Researcher: The target is an HTH LytTR-type domain-containing protein from Bacteroidota: MDNFLNIQKPNIENGLISVRLNGRINFIKTSDLILLNSDLNYTEMHLVGGKKIVSSRTLLLFEGALKPDQNFIRANRSQLINVNHIQNLIFSQKSKRILLSNGEIIAVSRRKFPMVENHLKSTRL

The starting binder is a nanobody, numbered sequentially along its chain: QVKLQESGGGLVQPGESLTLSCAVSVRIRDFDLVGWYRQAPGKQREMVASIGGLGRAFYLDSVKGRFTVSRDNTKNTVKLQMNSLKPEDTAIYYCNAERFTDDGGYDYWGQGTQVTVSS

A model of the two together, with the target as the first chain:
Amino acid sequence: MDNFLNIQKPNIENGLISVRLNGRINFIKTSDLILLNSDLNYTEMHLVGGKKIVSSRTLLLFEGALKPDQNFIRANRSQLINVNHIQNLIFSQKSKRILLSNGEIIAVSRRKFPMVENHLKSTRL
Amino acid sequence: QVKLQESGGGLVQPGESLTLSCAVSVRIRDFDLVGWYRQAPGKQREMVASIGGLGRAFYLDSVKGRFTVSRDNTKNTVKLQMNSLKPEDTAIYYCNAERFTDDGGYDYWGQGTQVTVSS
């Protein structure tokens, strides 16, 4: 059962996502978001410069709020990625993975990998 | 055997420019990430610039806007254009190439080239 005391959902406007943190509304540039990790009912946001922010909101809520940005893809059950922060696609025998700008390597589900490739083609050469 | 050979280092005045070049003995397209690190005396080695197979470059904050990394897949070279050089940019600069595998990966390093910006 979700905590109804945290009724302010993440919301996006003008390249900023509003997030309730410690009882206050914070604004984060969506271009600064590299990766969002699900940890049970929490979402850990990884930002440029090595900054990390933890929200009590679920990854699903962030996924919904970030949908208008069109640069965020759910790579697997626990991770939402910003395709503008992808440095390379890693192909190996056992897996298809993504290298992000902060050095993190993310597994992409078999079903989601074509969506990632499509986004990369549509945004660049 | 993979070899990385840096060139273009030297002594310059503040505000001047240098271009570092790294010749790679194999196809750089075979690496997931190539780039430049630097190490000043008494300090830890730090990433300066990296560029992946998608052609997107990422930089250390203190060099952003002044340095530009590029790669030439045909000539198998990685270049670092360093503009507006400052005394704090003084370091040995190393070319690096990384390939990730299911078991971790491999990385390769050049011997380094000294860049000295007079104070």
């Amino acid at each position: 059962m979700d905590n109804f005391l945290n009724i302010q959902k993440p919301n996006i406007e003008n390249g900023l996502i509003s997030v309730r943190l410690n009882g206050r509304i914070n604004f984060i540039k969506t271009s600064d978001l590299i990766l969002l990790n699900s940890d049970l009912n929490y979402t850990e946001m990884h930002l440029v410069g090595g900054k990390k922010i933890v929200s009590s909101r679920t990854l699903l809520l962030f996924e919904g709020a970030l949908k208008p940005d069109q640069n965020f893809i759910r790579a697997n059950r626990s991770q939402l990625i910003n395709v503008n922060h992808i440095q390379n696609l890693i192909f190996s025998q056992k897996s298809k993975r993504i290298l992000l700008s902060n050095g993190e390597i993310i597994a992409v589900s078999r079903r989601k990998f074509p969506m990632v490739e499509n986004h990369l083609k549509s945004t660049r050469l | 055997q993979v070899k990385l050979q840096e060139s273009g280092g030297g002594l310059v005045q503040p505000g001047e420019s240098l271009t570092l070049s790294c010749a790679v003995s194999v196809r750089i397209r075979d690496f997931d990430l190539v780039g430049w690190y630097r190490q000043a005396p008494g300090k830890q080695r730090e990433m300066v610039a990296s560029i992946g197979g998608l052609g997107r470059a990422f930089y250390l904050d203190s060099v952003k806007g002044r340095f530009t990394v590029s790669r030439d897949n045909t000539k198998n070279t990685v270049k670092l254009q360093m503009n507006s050089l400052k005394p704090e940019d003084t370091a040995i600069y190393y070319c690096n190439a990384e390939r990730f595998t299911d078991d971790g990966g491999y990385d390769y390093w050049g011997q380094g080239t000294q860049v000295t910006v007079s104070s």

Where do they meet?

Modeller: Mainly along the target's strands, from Gln87 to Phe91 and at Arg97, Leu99 and Ile105, with nearby loops and helices. All three binder CDR loops take part. The structures and binding effects here come from computation, and none is a measurement.

Researcher: What happens with Gly53 to Met and Gly55 to Leu in CDR2, plus Phe100 to Tyr in CDR3?

Modeller: Predicted binding is reduced, and the mutant has no reliable pose. In the parent sequence, Gly53's backbone hydrogen-bonds to target Asn88, Gly55 makes no lasting contact, and Phe100 rests on target Ile90, Leu99 and Ile105. Replacing glycines may strain the loop, and a hydroxyl may suit that oily patch poorly, but the effects can't be separated.

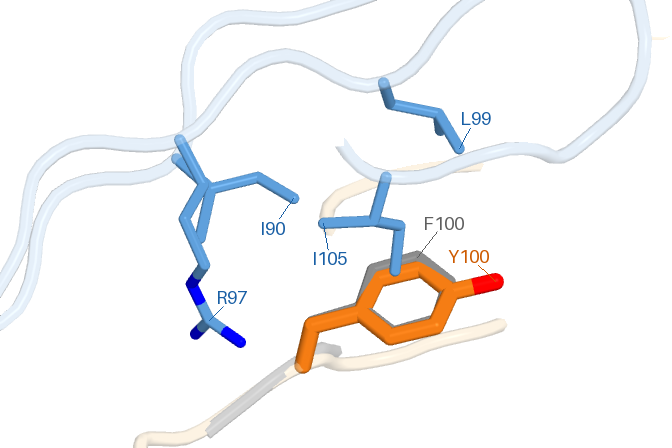
Phe100 to Tyr beside target Ile90, Arg97, Leu99 and Ile105, with the old side chain gray, the new one orange and target residues blue. In every panel, a dashed line is a polar contact in that particular model; the discussion ignores those that don't recur across predictions.

Researcher: And Phe31 to Trp in CDR1, with Ile51 to Leu and Gly53 to Leu in CDR2?

Modeller: This mutant is predicted to bind worse, and its placement is uncertain. Of the original residues, only Gly53 steadily engages the target, at Asn88. A side chain there may crowd the contact, though the other mutations could disturb the loops from within.

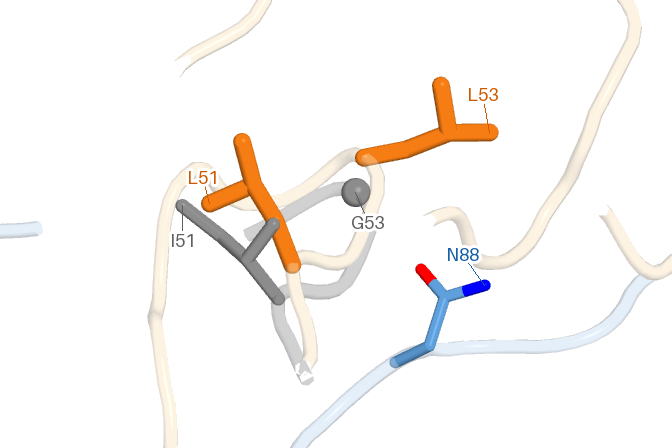
Gly53 to Leu and Ile51 to Leu, with target Asn88.

Researcher: What about Gly53 to Leu with Phe100 to Arg?

Modeller: The modelled interaction gets much weaker, with no dependable pose. Besides changing the glycine again, this swaps the ring lying on target Ile90, Leu99 and Ile105 for a charged group. Burying charge against hydrocarbon is costly, so either mutation could be responsible.

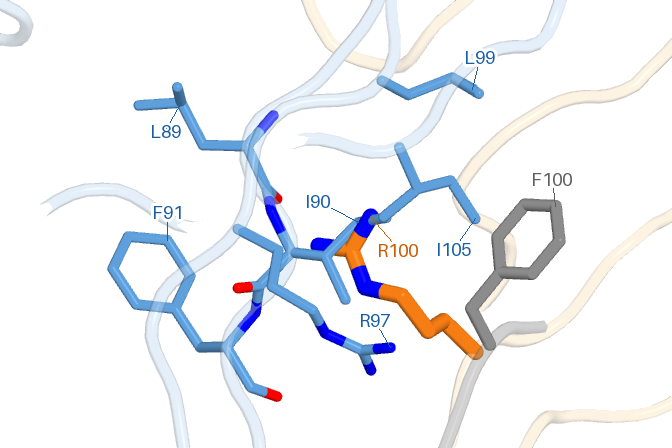
Phe100 to Arg, laid onto the parent's pose, near target Ile90, Arg97, Leu99 and Ile105.

Researcher: How does Gly52 to Asp, in CDR2, fare alone?

Modeller: It is predicted to be severely damaging. Gly52 only grazes target Gln87, and the mutant finds no convincing placement. Probably there is little room for a side chain so close to the target strand.

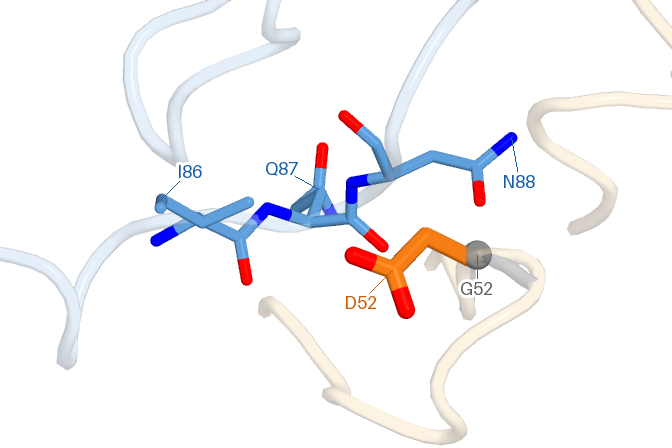
Gly52 to Asp, laid onto the parent's pose, by target Ile86, Gln87 and Asn88.

Researcher: What of Arg29 to Glu in CDR1 and Glu98 to Gln in CDR3?

Modeller: Predicted affinity increases, and this becomes the parent sequence. Neither position holds a steady target contact before or after, so the contacts don't explain the gain. Altered charge or loop shape might contribute.

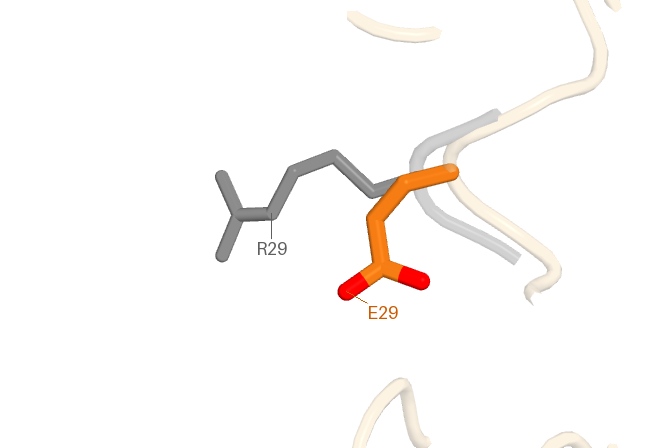
Arg29 to Glu, with no target residue near enough to draw.

Researcher: Suppose we take Phe58 to Lys in CDR2 and Asp102 to His in CDR3?

Modeller: Predicted binding is greatly reduced, and the pose is unresolved. Phe58 lies against target His85, Gln87 and Ser101, offering a flat face that lysine lacks. Asp102 hydrogen-bonds to target Ser92 and Ser95 and the backbone of Gln93 and Lys94. Histidine probably can't reproduce that carboxylate network, though either loss might suffice.

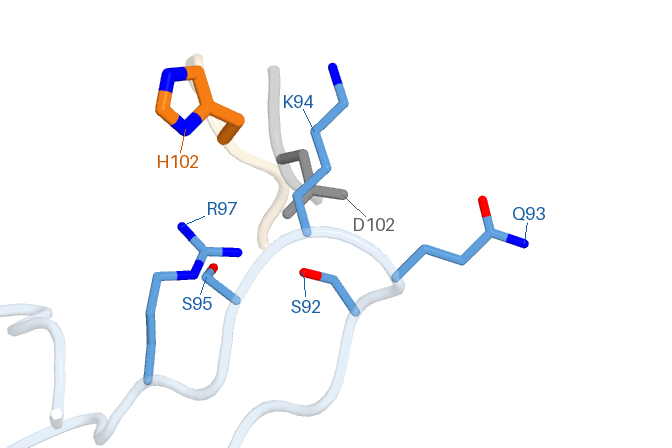
Asp102 to His beside target Ser92, Gln93, Lys94, Ser95 and Arg97.

Researcher: And Arg56 to Lys in CDR2, with Phe58 to Tyr and Asp102 to Lys?

Modeller: That mutant is predicted to bind far worse, without a trustworthy pose. Arg56 donates hydrogen bonds to the backbone of target Val83 and Ile86, which lysine may bridge less well. Tyr58 keeps the ring but adds a hydroxyl. Lys102 reverses the charge beside target Lys94, a plausible culprit but not an isolated one.

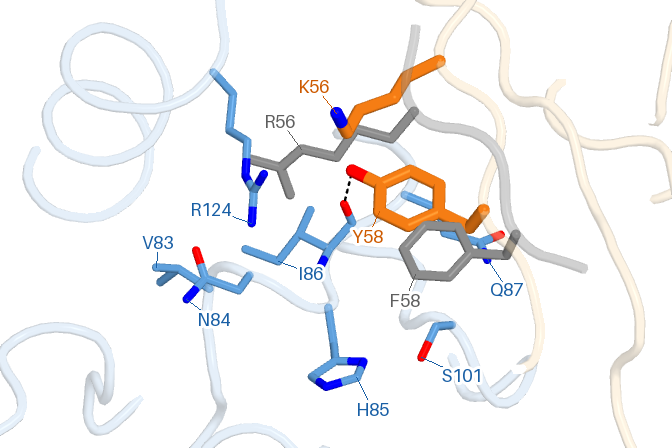
Phe58 to Tyr and Arg56 to Lys, near target Val83, His85, Ile86, Gln87 and Ser101.

Researcher: What does Arg56 to Tyr do by itself?

Modeller: Predicted affinity decreases sharply, and no clear pose emerges. Tyrosine can't copy arginine's bonding to the backbone of target Val83 and Ile86, and in this sequence nothing appears to compensate.

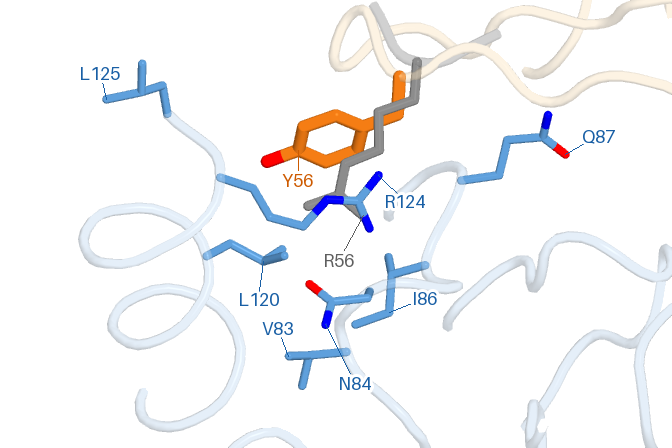
Arg56 to Tyr, with target Val83, Ile86, Leu120, Arg124 and Leu125.

Researcher: How about Leu33 to Val, in CDR1?

Modeller: The modelled interaction gets stronger, so Val33 joins the parent sequence. Leu33 touches target Gln87 and Leu99, while the shorter valine keeps only Leu99. Binder Gly52 gains a backbone hydrogen bond to target Gln87, and Gly53 loses its bond to Asn88. Trimming the side chain may let CDR2 settle differently against the strand.

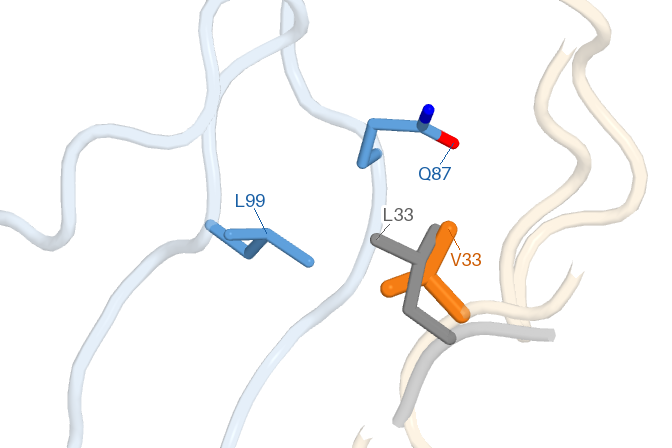
Leu33 to Val beside target Gln87 and Leu99.

Researcher: What follows from Asp32 to Lys in CDR1, with Ser50 to Gln and Gly55 to Trp in CDR2?

Modeller: Together they are predicted to be very damaging, leaving the placement in doubt. Asp32 hydrogen-bonds to target Asn88 and leans on Ile90, while Ser50 hydrogen-bonds to Gln87. Longer replacements may overshoot those partners, and tryptophan could distort the loop at Gly55, which has no regular target contact.

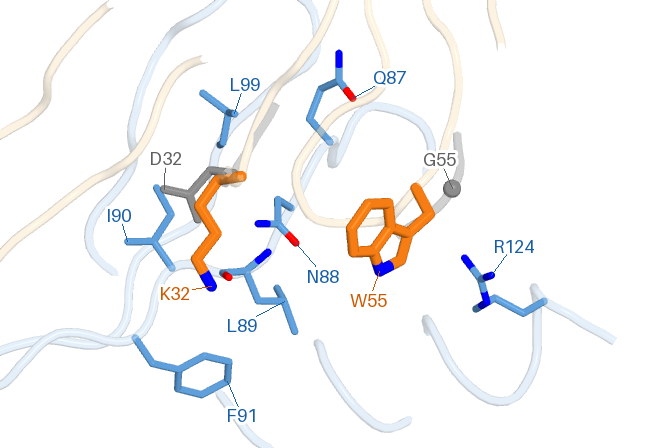
Asp32 to Lys and Gly55 to Trp, laid onto the parent's pose, with target Gln87, Asn88, Ile90 and Arg124.

Researcher: And Gly52 to Thr with Phe100 to Asp?

Modeller: Predicted binding is heavily reduced, with no credible pose. Threonine adds a branched side chain where Gly52's backbone bonds to target Gln87. Aspartate replaces the ring covering target Ile90, Leu99 and Ile105 with a small charged group. Both seem poor fits.

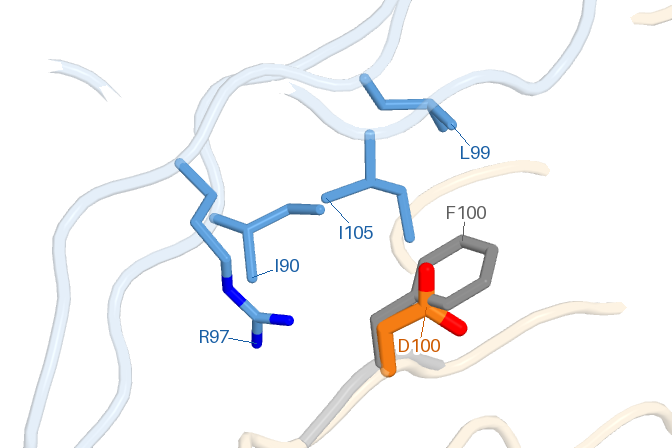
Phe100 to Asp, laid onto the parent's pose, by target Ile90, Arg97, Leu99 and Ile105.

Researcher: What about Gly53 to Val, Leu54 to Ala and Phe58 to His, all in CDR2?

Modeller: The modelled interaction gets far weaker, and the binder's position is unclear. Gly53 now just brushes target Gln87 and Asn88, where valine may be too bulky. Alanine removes most of the side chain that Leu54 sets against target Ile86, Gln87, Asn88 and Leu120. Histidine offers target His85, Gln87 and Ser101 a smaller, more polar ring. Their shares are unknown.

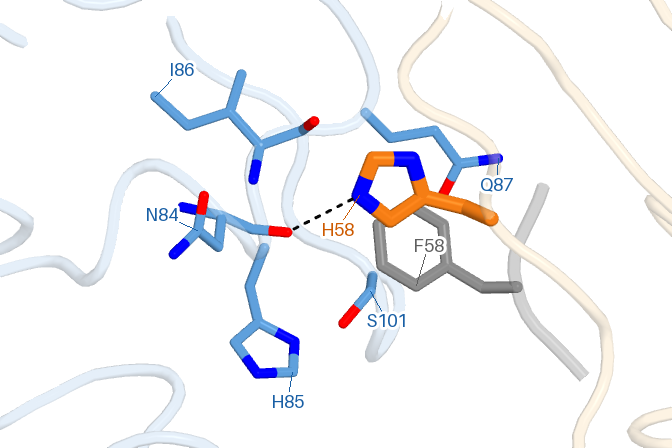
Phe58 to His near target His85, Ile86, Gln87 and Ser101.

Researcher: What does Arg56 to Tyr do now that Val33 is present?

Modeller: It is again predicted to bind much worse, this time in a different pose. Instead of bonding to the backbone of target Val83 and Ile86, Tyr56 lies against target Leu89, Glu117 and Leu125 and hydrogen-bonds to Glu117. Those contacts apparently don't repay the loss of the old arrangement.

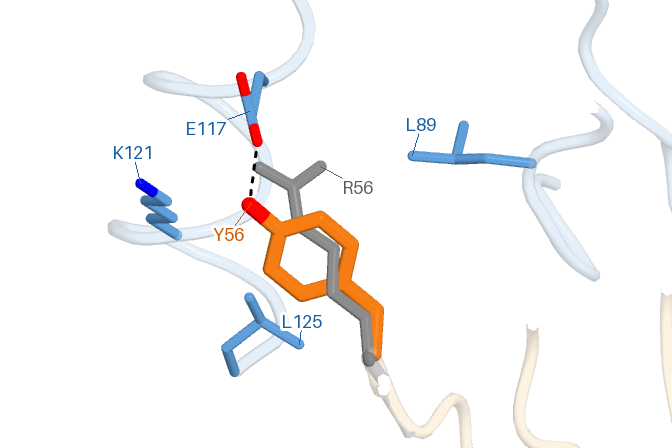
Arg56 to Tyr, with the old binder laid onto the new pose, by target Leu89, Glu117, Lys121 and Leu125.

Researcher: And Asp32 to Tyr, Val33 to Leu and Gly52 to Arg?

Modeller: Predicted affinity decreases steeply, and the binder docks differently. Position 32 leaves target Asn88 and Ile90 for Leu120, and position 33 moves from Leu99 to Asn88. Arg52 bonds to the backbone of target Val83 and Ile86, replacing glycine's bond to Gln87. The added bulk may be incompatible with the parent's fit.

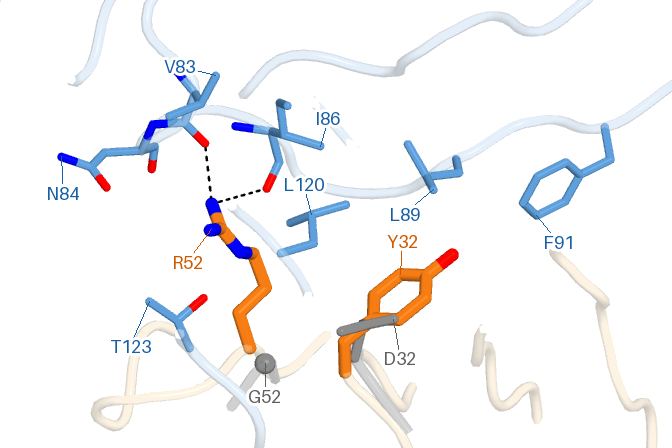
Asp32 to Tyr and Gly52 to Arg, with the old binder laid onto the new pose, near target Val83, Ile86 and Leu120.

Researcher: What about Arg56 to Tyr with Ala57 to Thr in CDR2 and Asp103 to Ser in CDR3?

Modeller: Predicted binding is improved, and these mutations are kept. The pose shifts. Tyr56 gives up arginine's bonds, hydrogen-bonds through its backbone to target Asn88, and nestles against Leu120, Lys121, Arg124 and Leu125. Ala57 has no stable contact, whereas Thr57 bonds to the backbone of target Arg124 through both backbone and side chain. Position 103 has no steady partner either way.

Elsewhere, binder Val33 trades target Leu99 for Asn88, framework Met47 reaches Gln87, and Leu54 reaches Phe91. The bonds from binder Asp32 to Asn88 and Gly52 to Gln87 disappear. Since Tyr56 alone is predicted to be damaging, the gain needs one or both companions. Thr57 is the likelier helper, perhaps holding the loop where the ring can pack, but it isn't isolated from Ser103.

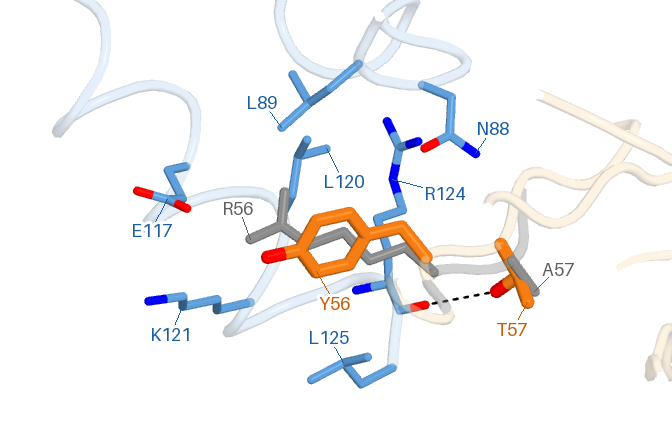
Arg56 to Tyr and Ala57 to Thr, with the old binder laid onto the new pose, by target Asn88, Leu120, Lys121, Arg124 and Leu125.

Researcher: Which design is best overall?

Modeller: That last mutant, which carries Glu29, Val33, Tyr56, Thr57, Gln98 and Ser103. It has a confidently modelled interface and is predicted to bind far better than the start: QVKLQESGGGLVQPGESLTLSCAVSVRIEDFDVVGWYRQAPGKQREMVASIGGLGYTFYLDSVKGRFTVSRDNTKNTVKLQMNSLKPEDTAIYYCNAQRFTDSGGYDYWGQGTQVTVSS

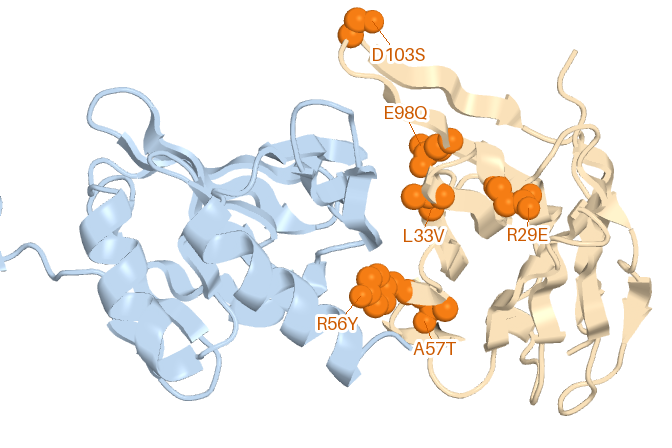
The final complex, target pale blue and binder pale orange, with side chains that differ from the start as orange spheres.

Researcher: So what does this target want from a binder?

Modeller: The predictions favor hydrophobic packing bordered by hydrogen bonds. The best design puts Phe100 on target Ile90, Leu99 and Ile105, Phe58 around His85 and Gln87, and Leu54 on Phe91. Compact Val33 sits by target Asn88, while Ser50 and Met47 meet Gln87. Binder Asp102 bonds to target Ser92, and Thr101's backbone to Arg97. Tyr56 covers the target's Leu120 to Leu125 stretch, but is favored only in company with Thr57 and Ser103.

They argue against replacing Gly52 or Gly53, putting charge at binder position 100, or swapping Phe58 and Asp102 for basic residues. Most of those warnings come from combined mutations, so they are less certain than the predicted penalties for Asp52 or for Tyr56 alone.